Researcher: The surface this nanobody covers is a patch of helices and loops on a Sel1 repeat-containing protein from Desulfatibacillum.

Target: MKNPHYMYAQAFRSYKNLAAQGHPEAQRLLGMMYENGQGVPKNYLEASRWYEKAASAGDMGGVVRLGLLHANGRGIPKNFVEGCKLFLIAKDMGYPNAQALLDQLTPKMTAEEVAEANALAEEWAPAAQE

Starting nanobody: QVQLQESGGGLVQAGGSLRLSCAASGSISSNNIMGWYRQAPGKEREFVAGINSEGNTVYADSVKGRFTISRDNAKNTVYLQMNSLKPEDTAVYYCAVKDSDSLLDLFDEEPPGAYWGQGTQVTVSS

Co-folded model of the target and the binder:
């Protein structure tokens, strides 16, 4: 069986190239490599930037993973409203565990914060899609 | 460093029940999260249920109301009671443990820094 670190280095190069070309799935996967330190040193801030690009392009996994970084405050300031907004967007996109994510987060929020997240989620739209 | 041993899988008819167990041994923080995941043939691994050291739980929407996760902190053991089983529940079930205070971390299909069991087969026949 091949060494996982060797496989990650090859995957990182491939995803970096595809992500730079704007492929949303590659942008999400590159973000995951930064988040996990796979083929590249761990970097939550860089992960969030790639997840944001993927989310803007309508990638549901990117939306969920960006929401997790905001909700936990990893590499970026903790922001329950932004996390909740992204989980609501994921729910609308059909993420099968969106309600479970919301059920974990909303008890930590005020009613006003939840209302704000709902309003922001209703205003959200992905960038023009191809 | 951390070892996980699942048990309790098997063959069961639709509508039946199974109880899975997973014992963790080795060096783990007392403030940890434990979870169950499953992978059906040809599908990606998916989250099933999670529990933190305080007993707070979270369930995948597909199993809510049918499955119950619980834990025994003294034994570092997590359980999954699976009721009203459906053929769609057929999969290899994996347990995981991670040093974390956030159940949100379990929604990553491959949580970083998690330890995994070898899996136990659950097969639900019509």

How do they meet?

Modeller: Every structure and binding effect here is a computer prediction, not a measurement. With each chain numbered sequentially, the binder's CDR3 makes most contacts: S102 and D105 reach target N72, D105 pairs with R74, and D108 and E109 with R65. Binder F107 lies on target N97, A100 and L101, while binder V58, L103 and L104 rest against target Q104.

Researcher: With that as the reference, what does Y59R/F107E/P112V do?

Modeller: The mutant is expected to be a much weaker binder, with no reliable pose. Binder Y59 (CDR2) and P112 (CDR3) only graze the target. Replacing F107 with a charge beside nonpolar target A100 and L101 is a plausible cause, though the substitutions cannot be separated.

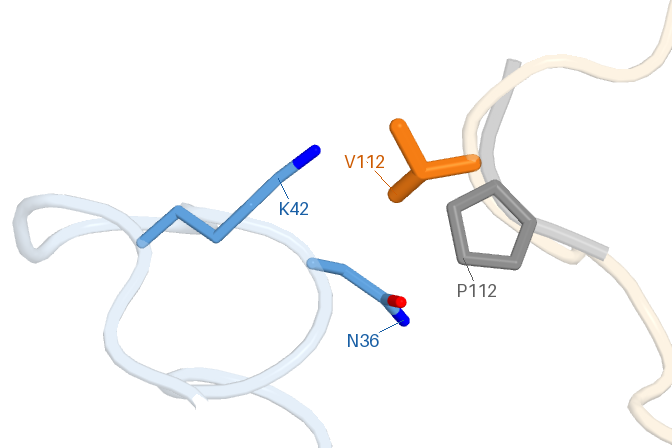
P112V overlaid on the earlier pose near target N36 and K42, with the old side chain gray, the new orange and the target blue. Each close-up shows one of several predicted models, with close polar atoms joined by dashes; only those that persist from model to model count as bonds in the text.

Researcher: And V58F/D108Q?

Modeller: That is expected to be a stronger binder, and becomes the reference. In CDR2, phenylalanine reaches beyond target Q104 to A100 and L101, while binder F107 trades A100 for Y95. Binder Q108 swaps the salt bridge to target R65 for a hydrogen bond and removes a negative charge near target E35. Either substitution could be responsible.

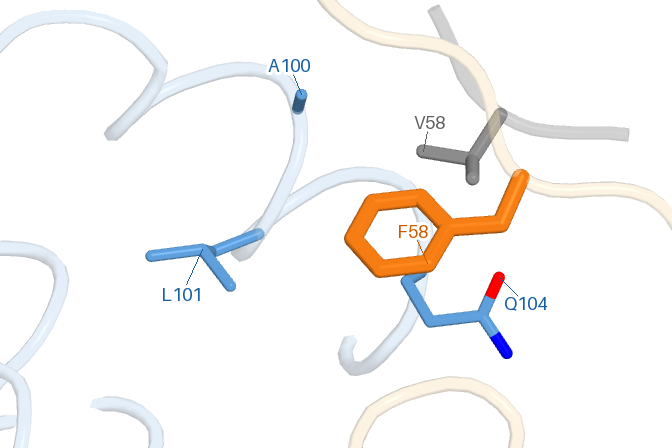
V58F with target A100, L101 and Q104.

Researcher: What about F107T/Q108S?

Modeller: A far weaker binder is expected. Serine still hydrogen-bonds to target R65, but threonine hardly reaches the surface that the ring covered. The pose shifts, parting binder L103 from target Q104 and binder D105 from target N72. Lost nonpolar bulk at 107 is a likely contributor.

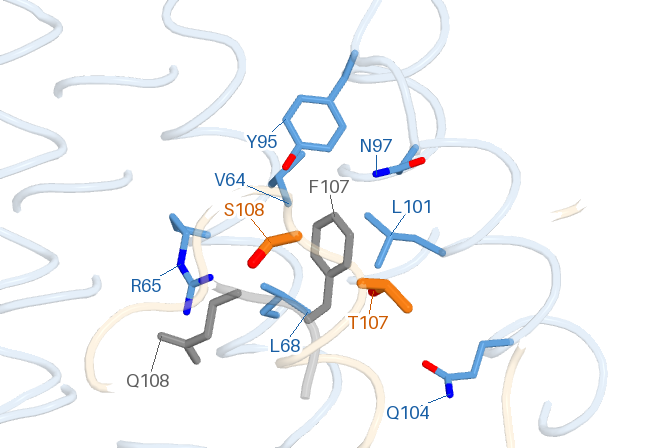
F107T/Q108S with target R65, Y95, N97 and L101.

Researcher: How does Y59E/S102T compare?

Modeller: It is expected to bind much more weakly, and cannot be placed with confidence. Binder S102 hydrogen-bonds to target N72 in the reference. Threonine keeps the hydroxyl, but its methyl might crowd the site; the new charge at 59, near target A100, could equally matter.

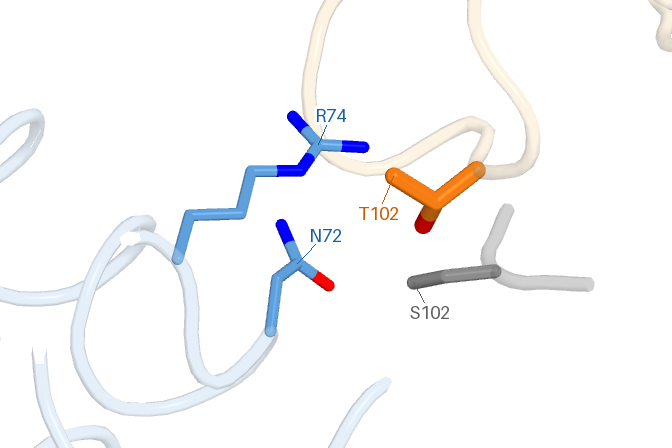
S102T with target N72 and R74.

Researcher: And Y59R/S102D/P112H?

Modeller: Again the expectation is a far weaker binder without a dependable pose. Aspartate removes the hydroxyl that meets target N72, and the other substitutions replace light contacts. Every mutant changing binder Y59 carries other substitutions, so its own role stays unresolved.

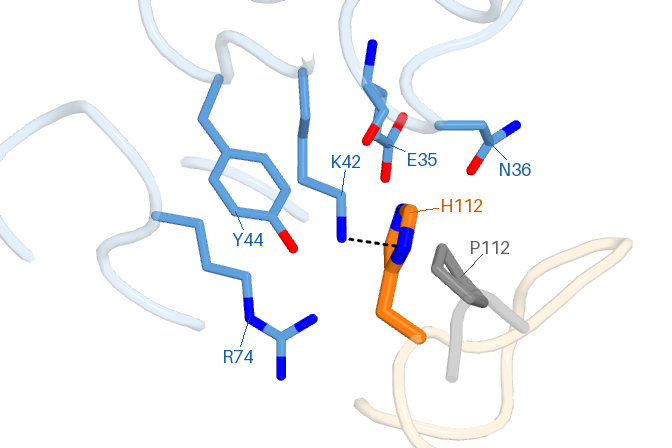
P112H with target E35, N36 and K42.

Researcher: What happens with F58V/F107L/E109D?

Modeller: This one is expected to be a stronger binder and takes over as the reference. Valine returns to touching only target Q104. Binder L107 covers target N97, A100 and L101, and makes backbone hydrogen bonds to Y95 and N97. Binder D109 forms a salt bridge with target R65, where E109 had lost steady contact. Leucine may let the loop sit closer, but the credit belongs to the set.

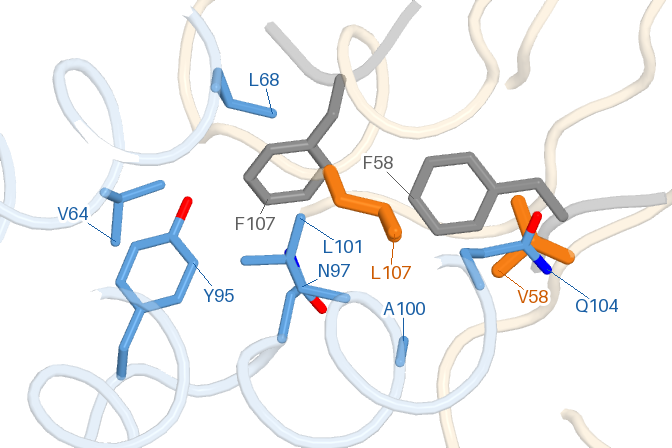
F107L and F58V with target Y95, N97, A100, L101 and Q104.

Researcher: What about L103S/P112R?

Modeller: Predicted binding is much weaker, and no convincing pose emerges. In the reference, binder L103 leans on target Q104 and binder P112 on target E35. Arginine might seem to suit that glutamate, but target R65 is also nearby, and serine gives up nonpolar surface.

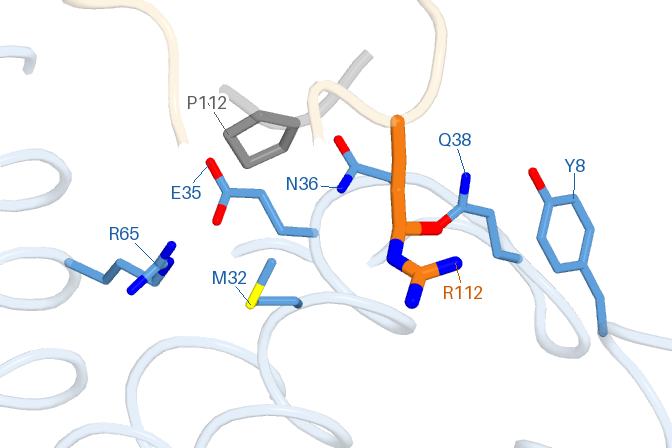
P112R with target M32, E35, N36 and R65.

Researcher: And I33V/Q108D?

Modeller: We expect a stronger binder, so both substitutions carry forward. Position 33, in CDR1, has no lasting target contact either way. Aspartate keeps glutamine's contact with target L68 and turns the hydrogen bond to R65 into a salt bridge. That may help in this altered loop, although an indirect effect of V33 is possible.

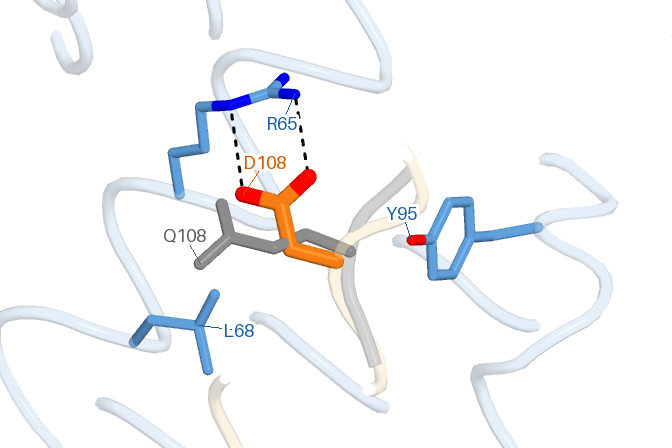
Q108D with target R65, L68 and Y95.

Researcher: How does L103G/L107F/D108T fare?

Modeller: It is expected to be a much weaker binder, with its placement uncertain. Threonine cannot keep the salt bridge to target R65, and glycine may loosen CDR3. Phenylalanine fits at 107 in earlier references, so the ring is not an obvious culprit.

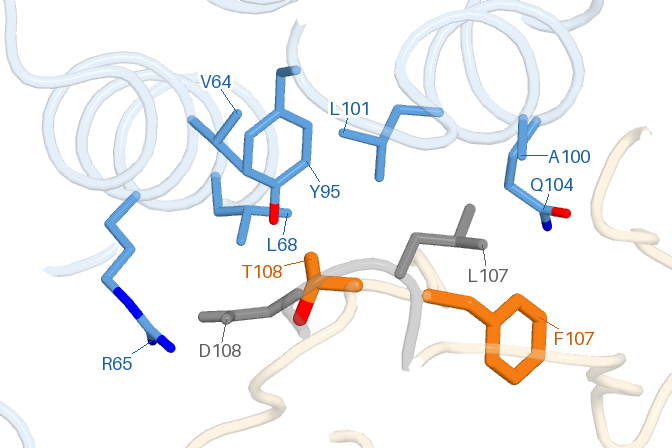
L107F and D108T with target R65, L68, Y95 and L101.

Researcher: What does D108W do alone?

Modeller: A far weaker binder is expected, again lacking a credible pose. Binder D108 nestles against target R65 and L68. Tryptophan removes the charge and adds bulk; since neutral glutamine is tolerated earlier, size is probably part of the problem.

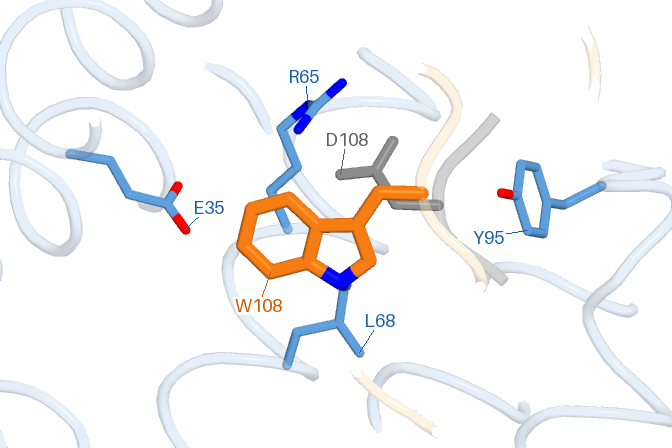
D108W with target E35, R65, L68 and Y95.

Researcher: And D108S/P112E?

Modeller: The mutant is expected to be a weaker binder. Serine only brushes target R65, L68 and Y95, forfeiting the salt bridge. Binder E112 touches target M32 and N36 instead of E35, and binder G113 loses its backbone hydrogen bond to N36. The new contacts apparently do not compensate.

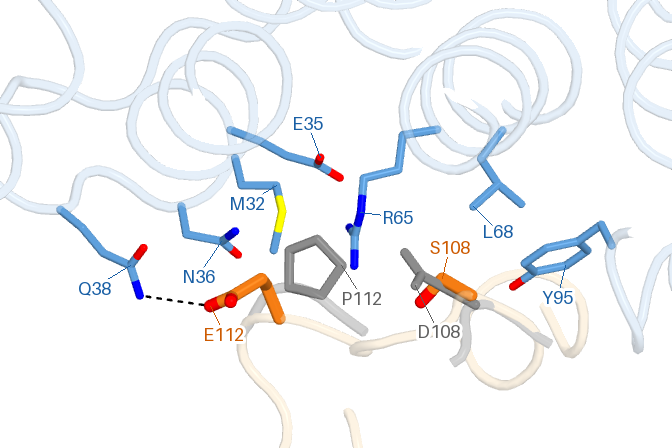
P112E and D108S with target M32, N36, R65 and L68.

Researcher: What about L103Q/L107Q?

Modeller: Much weaker binding is predicted, with no trustworthy pose. Binder L103 makes only a glancing contact by now, whereas L107 covers target A100 and L101. A polar amide probably suits that patch poorly, though 103 may also support the loop.

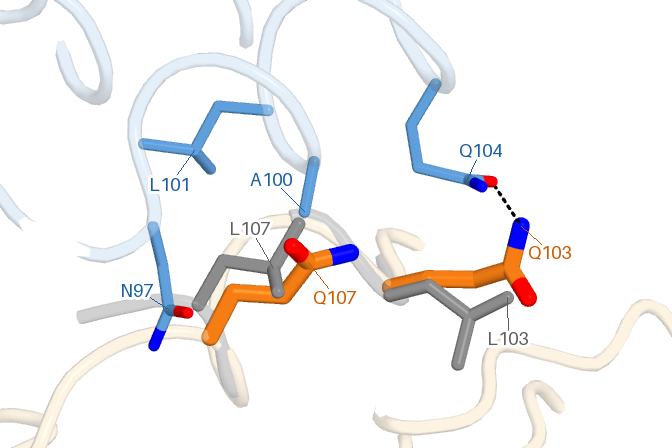
L107Q and L103Q with target N97, A100, L101 and Q104.

Researcher: And G113H?

Modeller: It is expected to be a weaker binder. Histidine rests on target N36 in place of glycine's backbone hydrogen bond. Binder D108 also packs less against target R65, and binder P112 leaves target E35, suggesting that a side chain here disturbs CDR3.

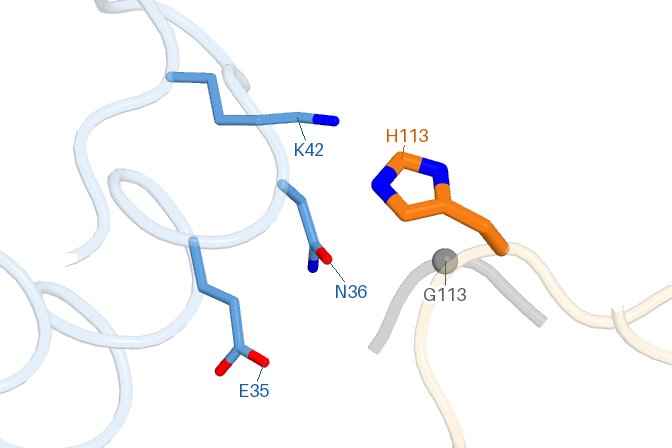
G113H with target E35, N36 and K42.

Researcher: What comes of D105P/L107P?

Modeller: The expected result is a much weaker binder with no settled pose. Proline at 105 cannot reproduce aspartate's bonds to target N72 and R74. At 107 it removes the backbone NH where leucine hydrogen-bonds to the target loop. Both could also distort CDR3.

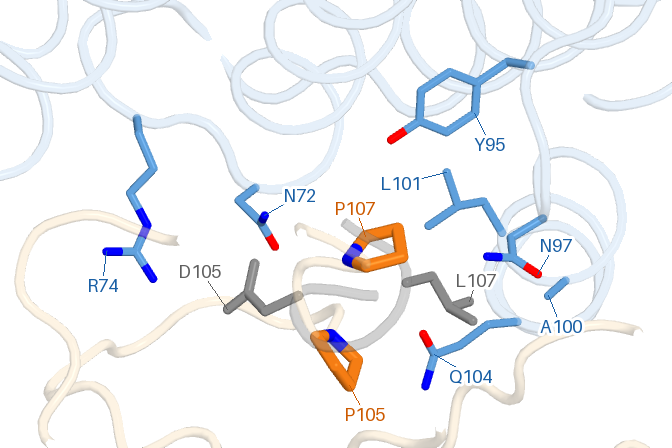
L107P and D105P with target N72, R74, Y95 and N97.

Researcher: How about P111L?

Modeller: A stronger binder is expected, making this the reference. Neither residue holds a contact with the target. Elsewhere, binder T57 gains a backbone hydrogen bond to target Q104 and binder K64 a salt bridge to target D103, while binder P112 and G113 let go of target E35 and N36. Removing proline may let the loop resettle, but the contacts give no clear explanation.

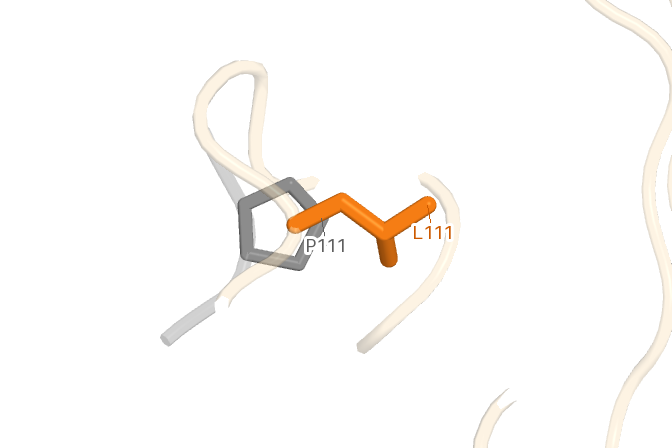
P111L, with no target residue close enough to draw.

Researcher: And D105K/L107T/D109N?

Modeller: That is expected to be a far weaker binder, and its pose is unresolved. Lysine puts a positive charge where aspartate pairs with target R74, asparagine gives up a salt bridge to target R65, and threonine offers target L101 less nonpolar surface. Any of these could contribute.

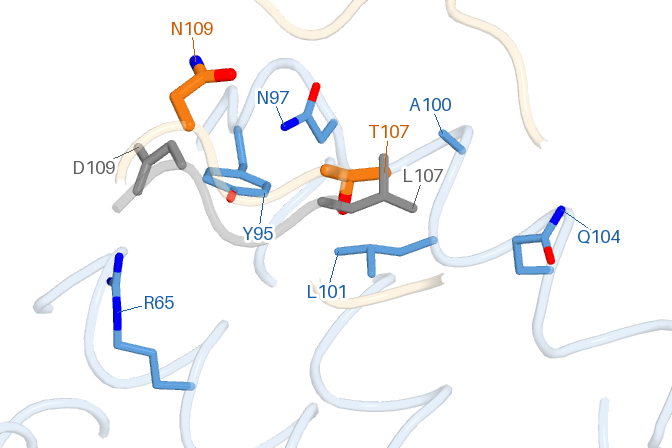
L107T and D109N overlaid on the earlier pose, with target R65, Y95, N97 and L101.

Researcher: Which design is best overall?

Modeller: The one carrying I33V/F107L/E109D/P111L relative to the start. It is expected to be a much stronger binder, and its interface is confidently predicted.

Final nanobody: QVQLQESGGGLVQAGGSLRLSCAASGSISSNNVMGWYRQAPGKEREFVAGINSEGNTVYADSVKGRFTISRDNAKNTVYLQMNSLKPEDTAVYYCAVKDSDSLLDLLDDELPGAYWGQGTQVTVSS

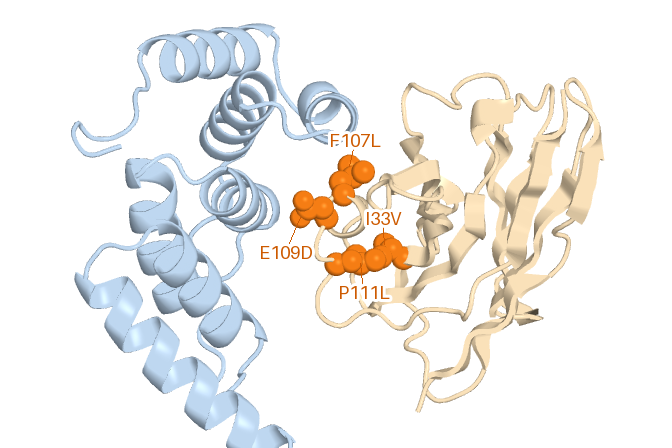
The final complex, with the target pale blue, the binder pale orange and side chains differing from the start as orange spheres.

Researcher: What does this target want from a binder?

Modeller: The predictions favor an acidic CDR3 with a nonpolar anchor. Binder D101 and D105 pair with target R74, binder D108 and D109 with target R65, and binder S102 and D105 hydrogen-bond to target N72. Leucine at binder 107 covers target A100 and L101 while its backbone bonds to Y95 and N97. Binder V58 and L104 pack against target Q104. Away from these contacts, the predictions prefer leucine to proline at binder 111, and glycine to histidine at 113.

They disfavor tryptophan at binder 108. They also disfavor mutants with polar residues or proline at 107, or with replacements for binder S102, L103 or D105, although those substitutions appear only in combinations.